Designing a minibinder against XisI

The target is XisI, a bacterial protein, and the binder is a helical miniprotein of 90 residues. All structures and binding effects described here are computed, not measured.

Target sequence: MDKLLKYKTLVKEVLASYARQGAVEPDSKEHLETQLLFDDTNLHYQVLRIGWQGIQNTFSVIFHIDIKDGKIWVQRNISDYDIIGDLEAKGIPKEDIVLAFYSPKMRPYTGYAEA

Starting binder sequence: MSEKGITKERVQKVLFGGSQFYKDILENIKKMSDEDFEDFLKESVERMGDPLSVLAEYVRSPEDLEKLAELVESLLKSIIEKYKRYKASQ

Predicted starting complex, target first:
């Protein structure tokens, strides 16, 4: 399997798995949903939480991942779920993962790829 | 389970990305110059708005809000204290 096709598949699998875990709140009066926005043309992949909990509005991008230059760019990661650990468990090496939610100056300290 | 509210583990993962980086943060801050550590702290504070909005989903009571504030303070202080201890030992 070509590397790009592999990474597209794995990123979508990891994000969809997260969405399935958070999609069901069977006894909740909350009007929240988790949406997957996958752009296979431009290689942008998002998970959003959208809706209302009473008078509290939620509109949050929980994960945003780009694939570029043969690497997985994690642009946003604000969840208690270890999405990066799942990417590594799927066989993506640290040198192919960029923690892009840290600045370029801080990325050398992450243990992941700088770019 | 989403109904447990605010926990230390949840706050740690949301604020710091929920990856191996948080587990090894002390090793990473040891490699930083004083300038880089200051910049790391500034970035951490600047980025709190979005993580805090996600954590608000877990705030079900005034008690949860108090716990969130205490945990955020405790986590930041822990990082600062460990950096200071490392620098003092050199």
């Amino acid at each position: 399997m070509d590397k790009l096709l592999k990474y597209k598949t794995l990123v979508k699998e990891v994000l969809a798995s997260y969405a399935r875990q958070g999609a069901v709140e069977p006894d909740s009066k909350e009007h929240l949903e988790t949406q997957l926005l996958f752009d296979d043309t431009n290689l942008h992949y998002q998970v959003l939480r959208i809706g209302w909990q009473g008078i509290q509005n939620t509109f949050s991008v929980i994960f945003h991942i780009d694939i570029k230059d043969g690497k997985i760019w994690v642009q946003r990661n604000i969840s208690d779920y270890d999405i990066i650990g799942d990417l590594e468990a799927k066989g993506i090496p640290k040198e192919d993962i960029v923690l892009a939610f840290y600045s370029p100056k801080m990325r050398p300290y992450t243990g992941y790829a700088e770019a | 389970m989403s109904e447990k509210g605010i926990t230390k583990e949840r706050v740690q993962k949301v604020l710091f990305g929920g990856s191996q980086f948080y587990k090894d943060i002390l090793e990473n801050i040891k490699k930083m110059s004083d300038e880089d550590f200051e910049d790391f702290l500034k970035e951490s504070v600047e980025r709190m708005g979005d993580p805090l909005s996600v954590l608000a989903e877990y705030v079900r009571s005034p008690e949860d809000l108090e716990k969130l504030a205490e945990l955020v303070e405790s986590l930041l202080k822990s990082i600062i204290e460990k950096y200071k201890r490392y620098k003092a030992s050199q």

The site on XisI combines hydrophobic and aromatic side chains, including I78, Y102, M106 and Y109, with the charged residues R49, R76, D80 and K105. In the starting model, the binder's first helix lies along the target loop from I78 to D80, and its second helix meets target Y102, Y109 and T110. Its third helix runs from target K105 past S103 to R49. Each mutant is built on the current lead, the best design so far, and is compared with it. Substitutions are always in the binder.

The first mutant changes F to Y at position 40 and A to S at position 56, both in helix 3. Predicted binding is essentially unchanged. In the lead, F40 rests against target M106 and A56 only grazes target Q56. Each substitution adds one hydroxyl group, but the mutant cannot be placed reliably on the target, so its contacts are unknown. The starting design remains the lead.

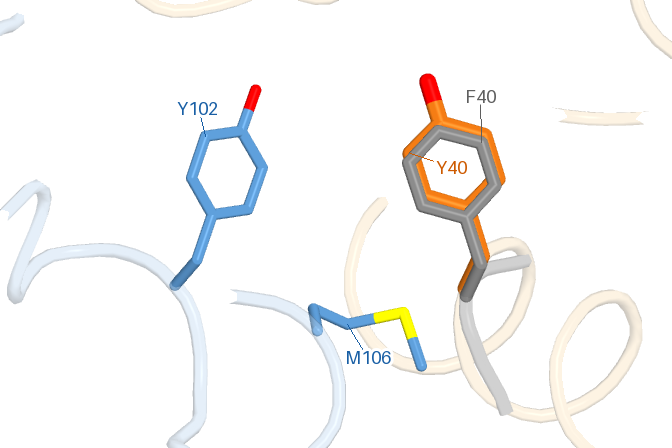
F to Y at binder position 40, with the old side chain in gray, the new one in orange, and target Y102 and M106 in blue. Each close-up shows one of several predicted models, with close polar atoms joined by dashes; the text counts only contacts that most of the models share.

Changing E to Y at position 43 and D to N at position 50, again in helix 3, is predicted to diminish binding. E43 hydrogen-bonds to the backbone and side chain of target S103, while D50 forms a salt bridge with target R76. Removing either carboxylate could be responsible, and the mutant's pose is too uncertain to interpret. Neither substitution is kept.

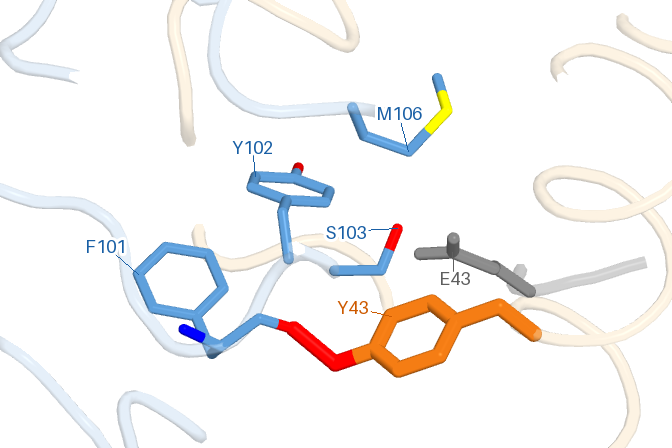
E to Y at binder position 43, beside target F101, Y102, S103 and M106.

With I to L at position 25 in helix 2 and S to E at position 53 in helix 3, predicted affinity increases. Neither original residue touches the target consistently. L25 now brushes target Y102 and Y109, and E53 just reaches target Q56 and S60. Such light contacts hardly explain the gain or show which substitution matters. This mutant becomes the current lead.

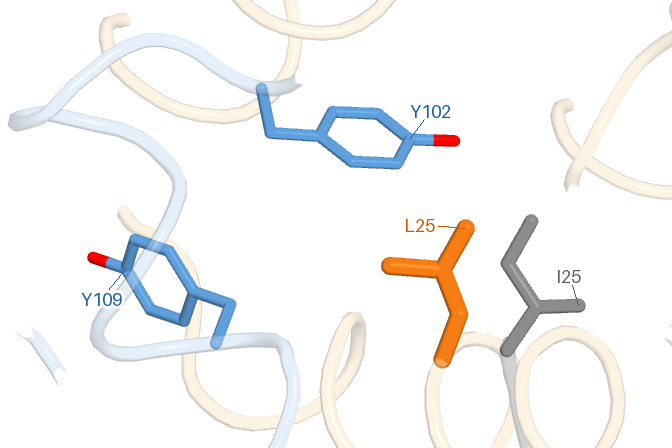
I to L at binder position 25, with target Y102 and Y109.

A mutant with V to L at position 14 in helix 1 and E to T at position 43 is a far poorer predicted binder, and is dropped. V14 sits against target I78, S79 and D80. Leucine may crowd that loop, and threonine is probably too short to reproduce the hydrogen bonds to target S103. Without a dependable model of this complex, both ideas remain conjecture.

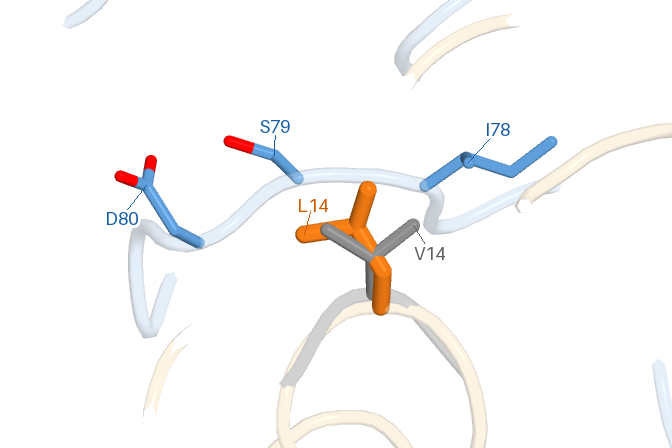
V to L at binder position 14, alongside target I78, S79 and D80.

Substituting D to V at position 50 and P to S at position 51, in helix 3, is predicted to boost binding. Position 50 gives up its salt bridge with target R76 for a hydrophobic contact with target I78, which P51 leans on but S51 only skims. Elsewhere, the backbone of binder F16 gains a hydrogen bond to target Y102, and binder E53 gains one to target S60. Removing a proline may let the helix settle differently, though the two effects cannot be separated here. Both substitutions are carried forward.

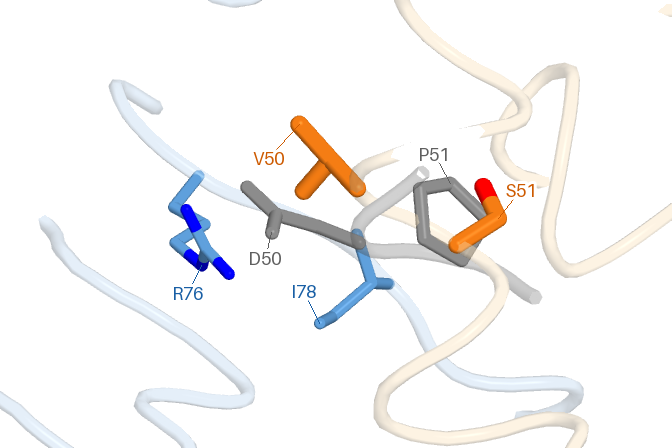
D to V at binder position 50 and P to S at position 51, with target R76 and I78.

For L to S at position 25 together with N to L at position 28, both in helix 2, predicted binding is greatly reduced. In the current lead, L25 lies against target Y102, and N28 both touches target Y109 and hydrogen-bonds to its backbone. Serine offers little hydrophobic surface, and a leucine side chain cannot form a hydrogen bond, so either loss could matter. The mutant's placement is uncertain, and the lead stands.

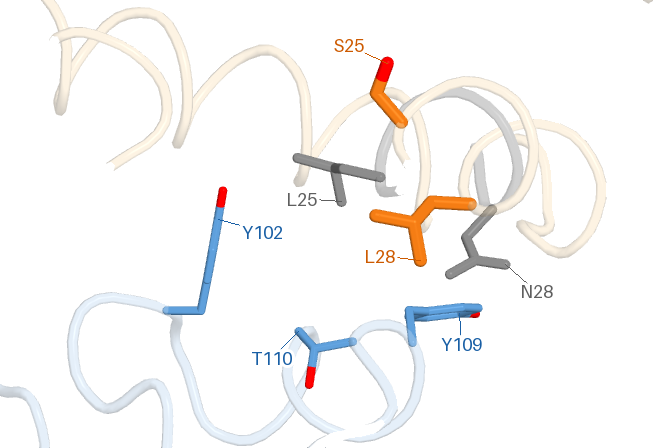
N to L at binder position 28 and L to S at position 25, near target Y102, Y109 and T110.

The next mutant has F to D at position 16 in helix 1 and F to M at position 21 in helix 2, and its predicted affinity decreases sharply. D16 lacks the backbone hydrogen bond that F16 makes to target Y102. M21 keeps contact with target L99 and Y112 and adds F101, but leaves Y102 and T110. Binder N28, E43 and R47 also lose contacts, which suggests a disturbance spreading across the interface. Both substitutions are discarded.

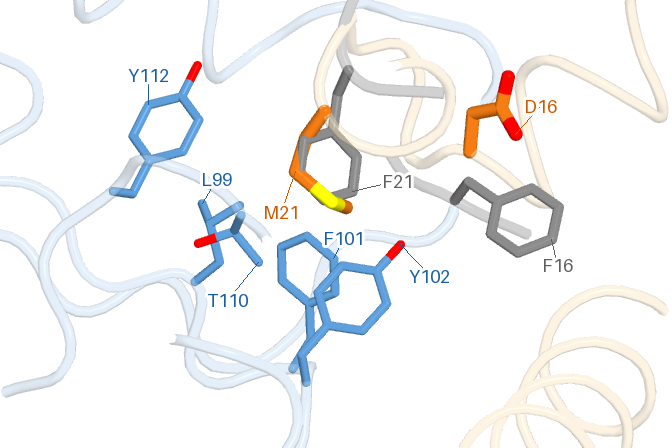
F to M at binder position 21 and F to D at position 16, with target L99, F101, Y102, T110 and Y112.

Four substitutions now come together: F to L at position 21, A to L at position 56, Y to F at position 58 and P to E at position 62. Predicted binding is improved. The smaller L21 retains target L99 and T110 while giving up Y102 and Y112. In helix 3, F58 settles against target D80, which Y58 only grazes, and L56 stays at the fringe of target Q56. Position 62, in helix 4, makes no regular contact in either form. Binder E53 trades a salt bridge with target R76 for contact with target T58 and a hydrogen bond to the backbone of target F59, while binder V50 eases away from target I78. No single substitution can take the credit, and all four enter the lead.

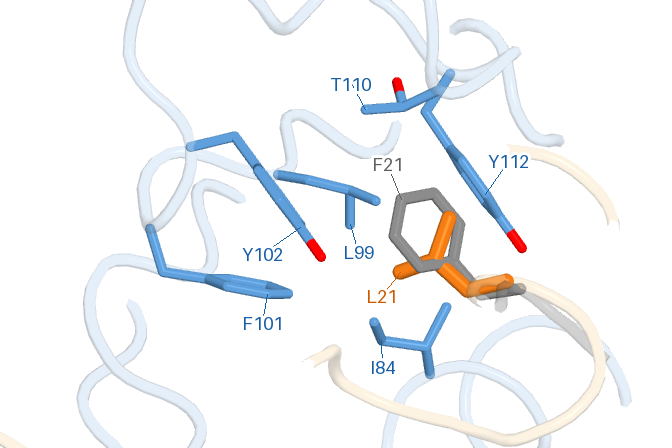
F to L at binder position 21, among target I84, L99, F101, Y102, T110 and Y112.

Changing V back to D at position 50, on its own, is predicted to diminish binding. Both residues only skim target R76 and I78, so aspartate does not recover its original salt bridge, and binder E53 loses contact with target T58. A plausible reading is that a carboxylate beside a hydrophobic residue sheds some water without enough in return. Valine stays.

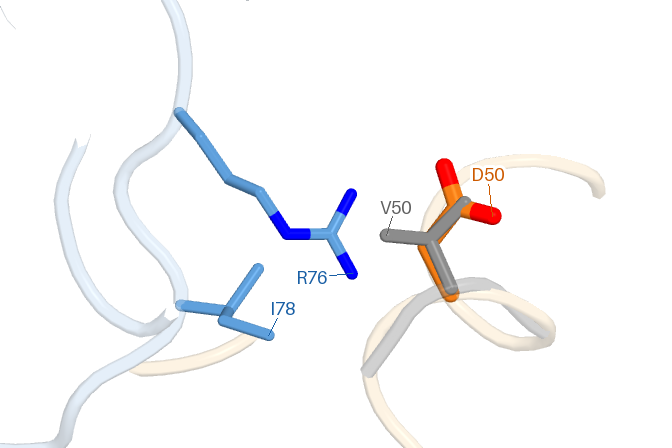
V to D at binder position 50, next to target R76 and I78.

With K to E at position 4, in the N-terminal loop, and E to K at position 43, predicted affinity decreases steeply. Neither residue at position 4 engages the target. E43 fits against target Y102, S103 and M106 and hydrogen-bonds to S103, whereas K43 scarcely reaches that serine. The salt bridge from binder D39 to target K105 also disappears. Lysine cannot accept hydrogen bonds as glutamate does, which makes position 43 the likelier cause, though it is not tested alone. The mutant is set aside.

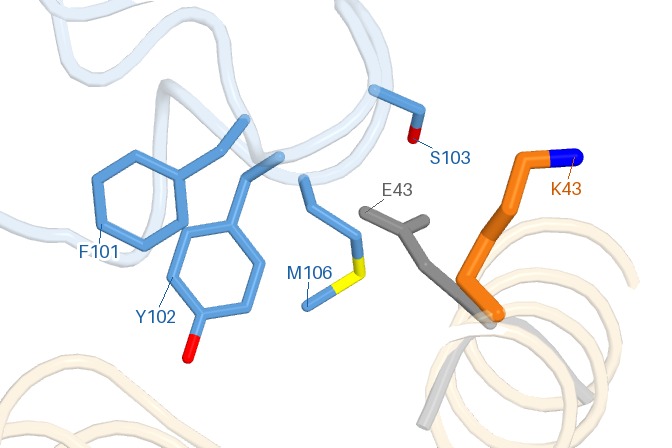
E to K at binder position 43, with target F101, Y102, S103 and M106.

The single substitution L to I at position 15, in helix 1, gives a better predicted binder. Neither side chain has a lasting contact with the target, so the interface does not explain the result. The different branching might adjust packing within the binder. I15 joins the current lead.

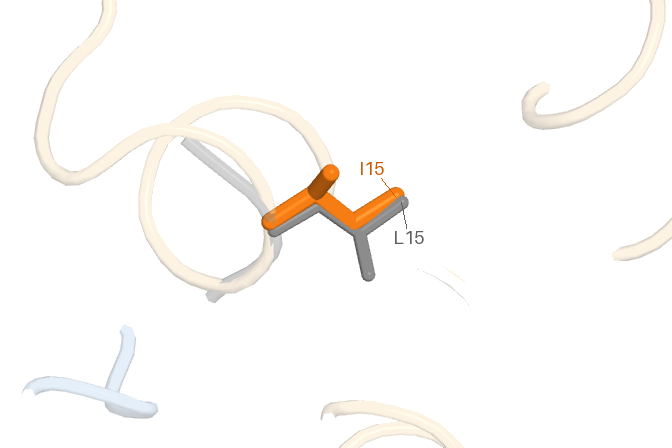
L to I at binder position 15, with no target residue near enough to be drawn.

For L to Q at position 25, predicted binding is reduced. By now L25 nestles against target Y102, Y109 and T110, and glutamine holds none of these contacts. Binder R47 also loses its hydrogen bond to the backbone of target F101. Because the substitution comes alone, it is good evidence that this aromatic patch prefers leucine to a polar amide, in keeping with the earlier serine mutant. Leucine is retained.

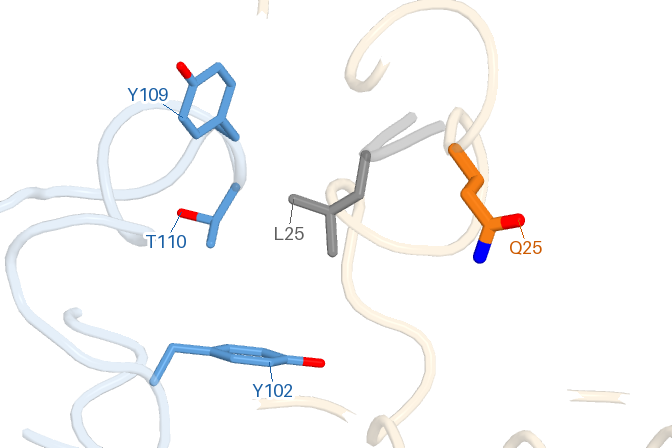
L to Q at binder position 25, beside target Y102, Y109 and T110.

Another mutant combines R to H at position 10, L to F at position 21, R to N at position 47 and E to D at position 53. It is a much poorer predicted binder. In helix 1, H10 touches target D80 but lacks the arginine's salt bridge. In helix 3, N47 loses the hold of R47 on target F101 and Y102, and D53 loses the hydrogen bond to target S60. F21 regains contact with target Y102. Three polar side chains are shortened at once, so lost reach is a reasonable explanation, although the cost cannot be divided among the substitutions. None is kept.

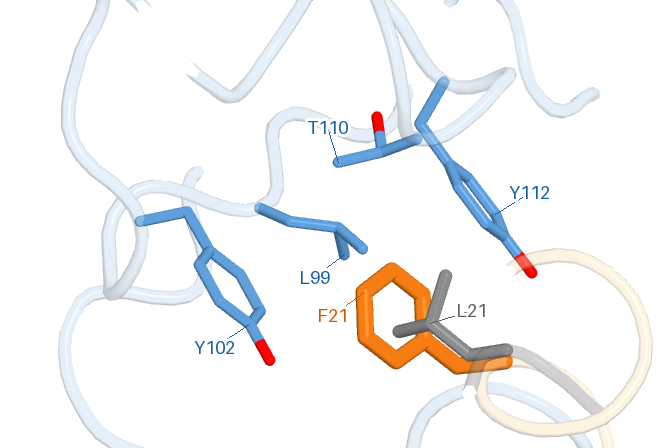
L to F at binder position 21, with target L99, Y102, T110 and Y112.

When the only substitution is V to R at position 14, predicted affinity decreases. Arginine still meets target I78 and S79 and forms a salt bridge with target D80, but binder F58 loses its contact with that aspartate. Since binder R10 already pairs with target D80, a second arginine may add little while crowding its neighbours. A new salt bridge is not automatically a gain, and the lead keeps valine.

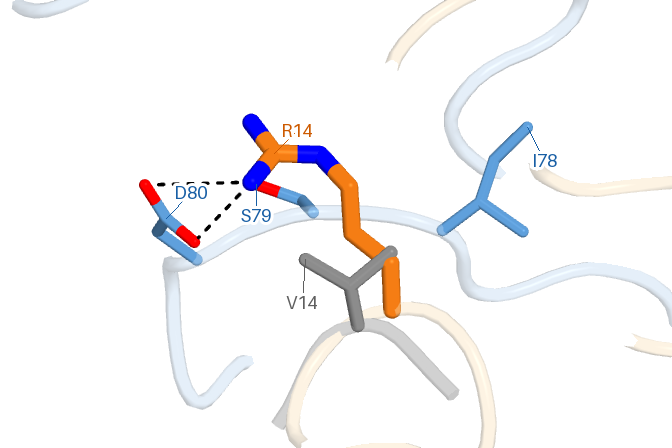
V to R at binder position 14, near target I78, S79 and D80.

Changing I to L at position 29, in helix 2, leaves predicted binding about the same. Neither isomer makes a persistent contact with the target, and the binder presumably accommodates both. The current lead keeps isoleucine.

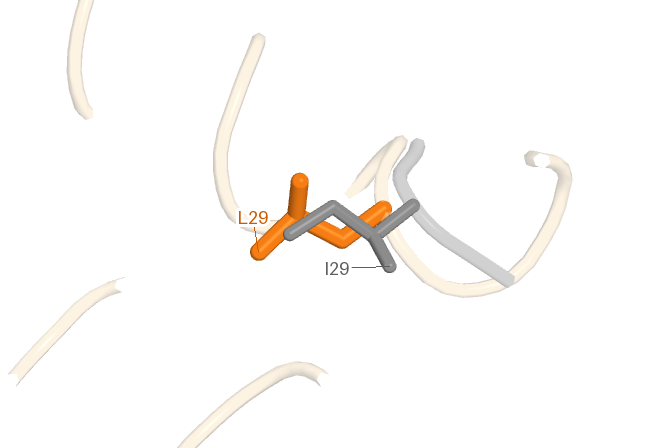
I to L at binder position 29, where no target residue lies close enough to be shown.

A mutant with V to R at position 11, V to E at position 50, E to S at position 53 and K to R at position 87 is predicted to diminish binding greatly. Positions 11 and 87, in helices 1 and 4, have no regular target contact before or after. E50 forms a salt bridge with target R76 and S53 preserves the hydrogen bond to target S60, while binder E43 fits less closely against target S103. These contacts do not account for so large a drop. A charge in place of V11 might disturb the binder's own fold, but that is untested. The mutant is not adopted.

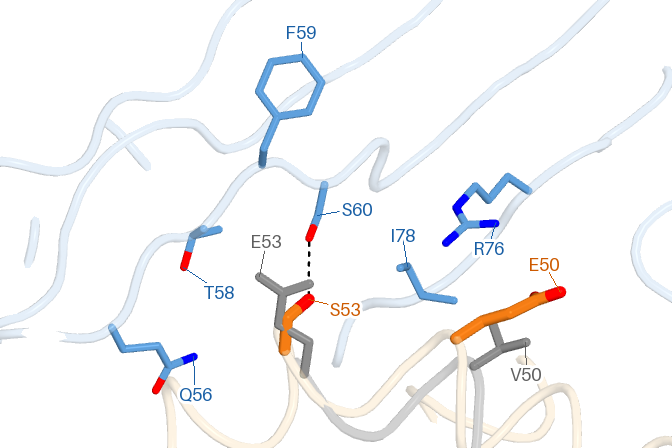
E to S at binder position 53 and V to E at position 50, with target Q56, T58, F59, S60, R76 and I78.

The best design overall is therefore the lead obtained with L to I at position 15. It differs from the start by carrying I15, L21, L25, V50, S51, E53, L56, F58 and E62. Its predicted binding is far better than that of the starting design, and its interface is modelled with confidence.

Final binder sequence: MSEKGITKERVQKVIFGGSQLYKDLLENIKKMSDEDFEDFLKESVERMGVSLEVLLEFVRSEEDLEKLAELVESLLKSIIEKYKRYKASQ

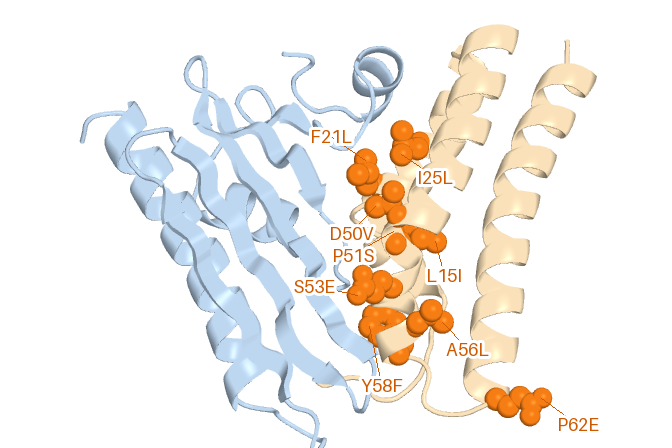
The whole final complex, with the target in pale blue, the binder in pale orange, and the side chains that differ from the start as orange spheres.

The predictions favor a binder that covers the target's hydrophobic surface and surrounds it with polar side chains long enough to reach their partners. Leucines at binder positions 21 and 25 together cover target L99, Y102, Y109 and T110, with the clearest evidence at position 25. Binder N28 and M32 add to the contact with target Y109, and binder F40 rests on target M106. At the target loop from I78 to D80, the favored arrangement is a compact valine at binder position 14, with binder R10 supplying the salt bridge and K13 and F58 lying alongside.

Along helix 3, the predictions favor glutamate at position 43 for target S103, arginine at 47 for the backbone of target F101, and glutamate at 53 for target S60, although these positions are only ever changed along with others. Binder E35, D36 and D39 pair with target K105, and binder E57 with target R49, but no mutant tests them. Single substitutions favor valine over aspartate at position 50 and isoleucine over leucine at position 15, despite little or no target contact. On these predictions, the things to avoid are polar residues at position 25, larger ones at 14, acidic ones at 50, and combinations that replace E43 or strip the hydrogen bonds made at positions 16, 28, 47 and 53.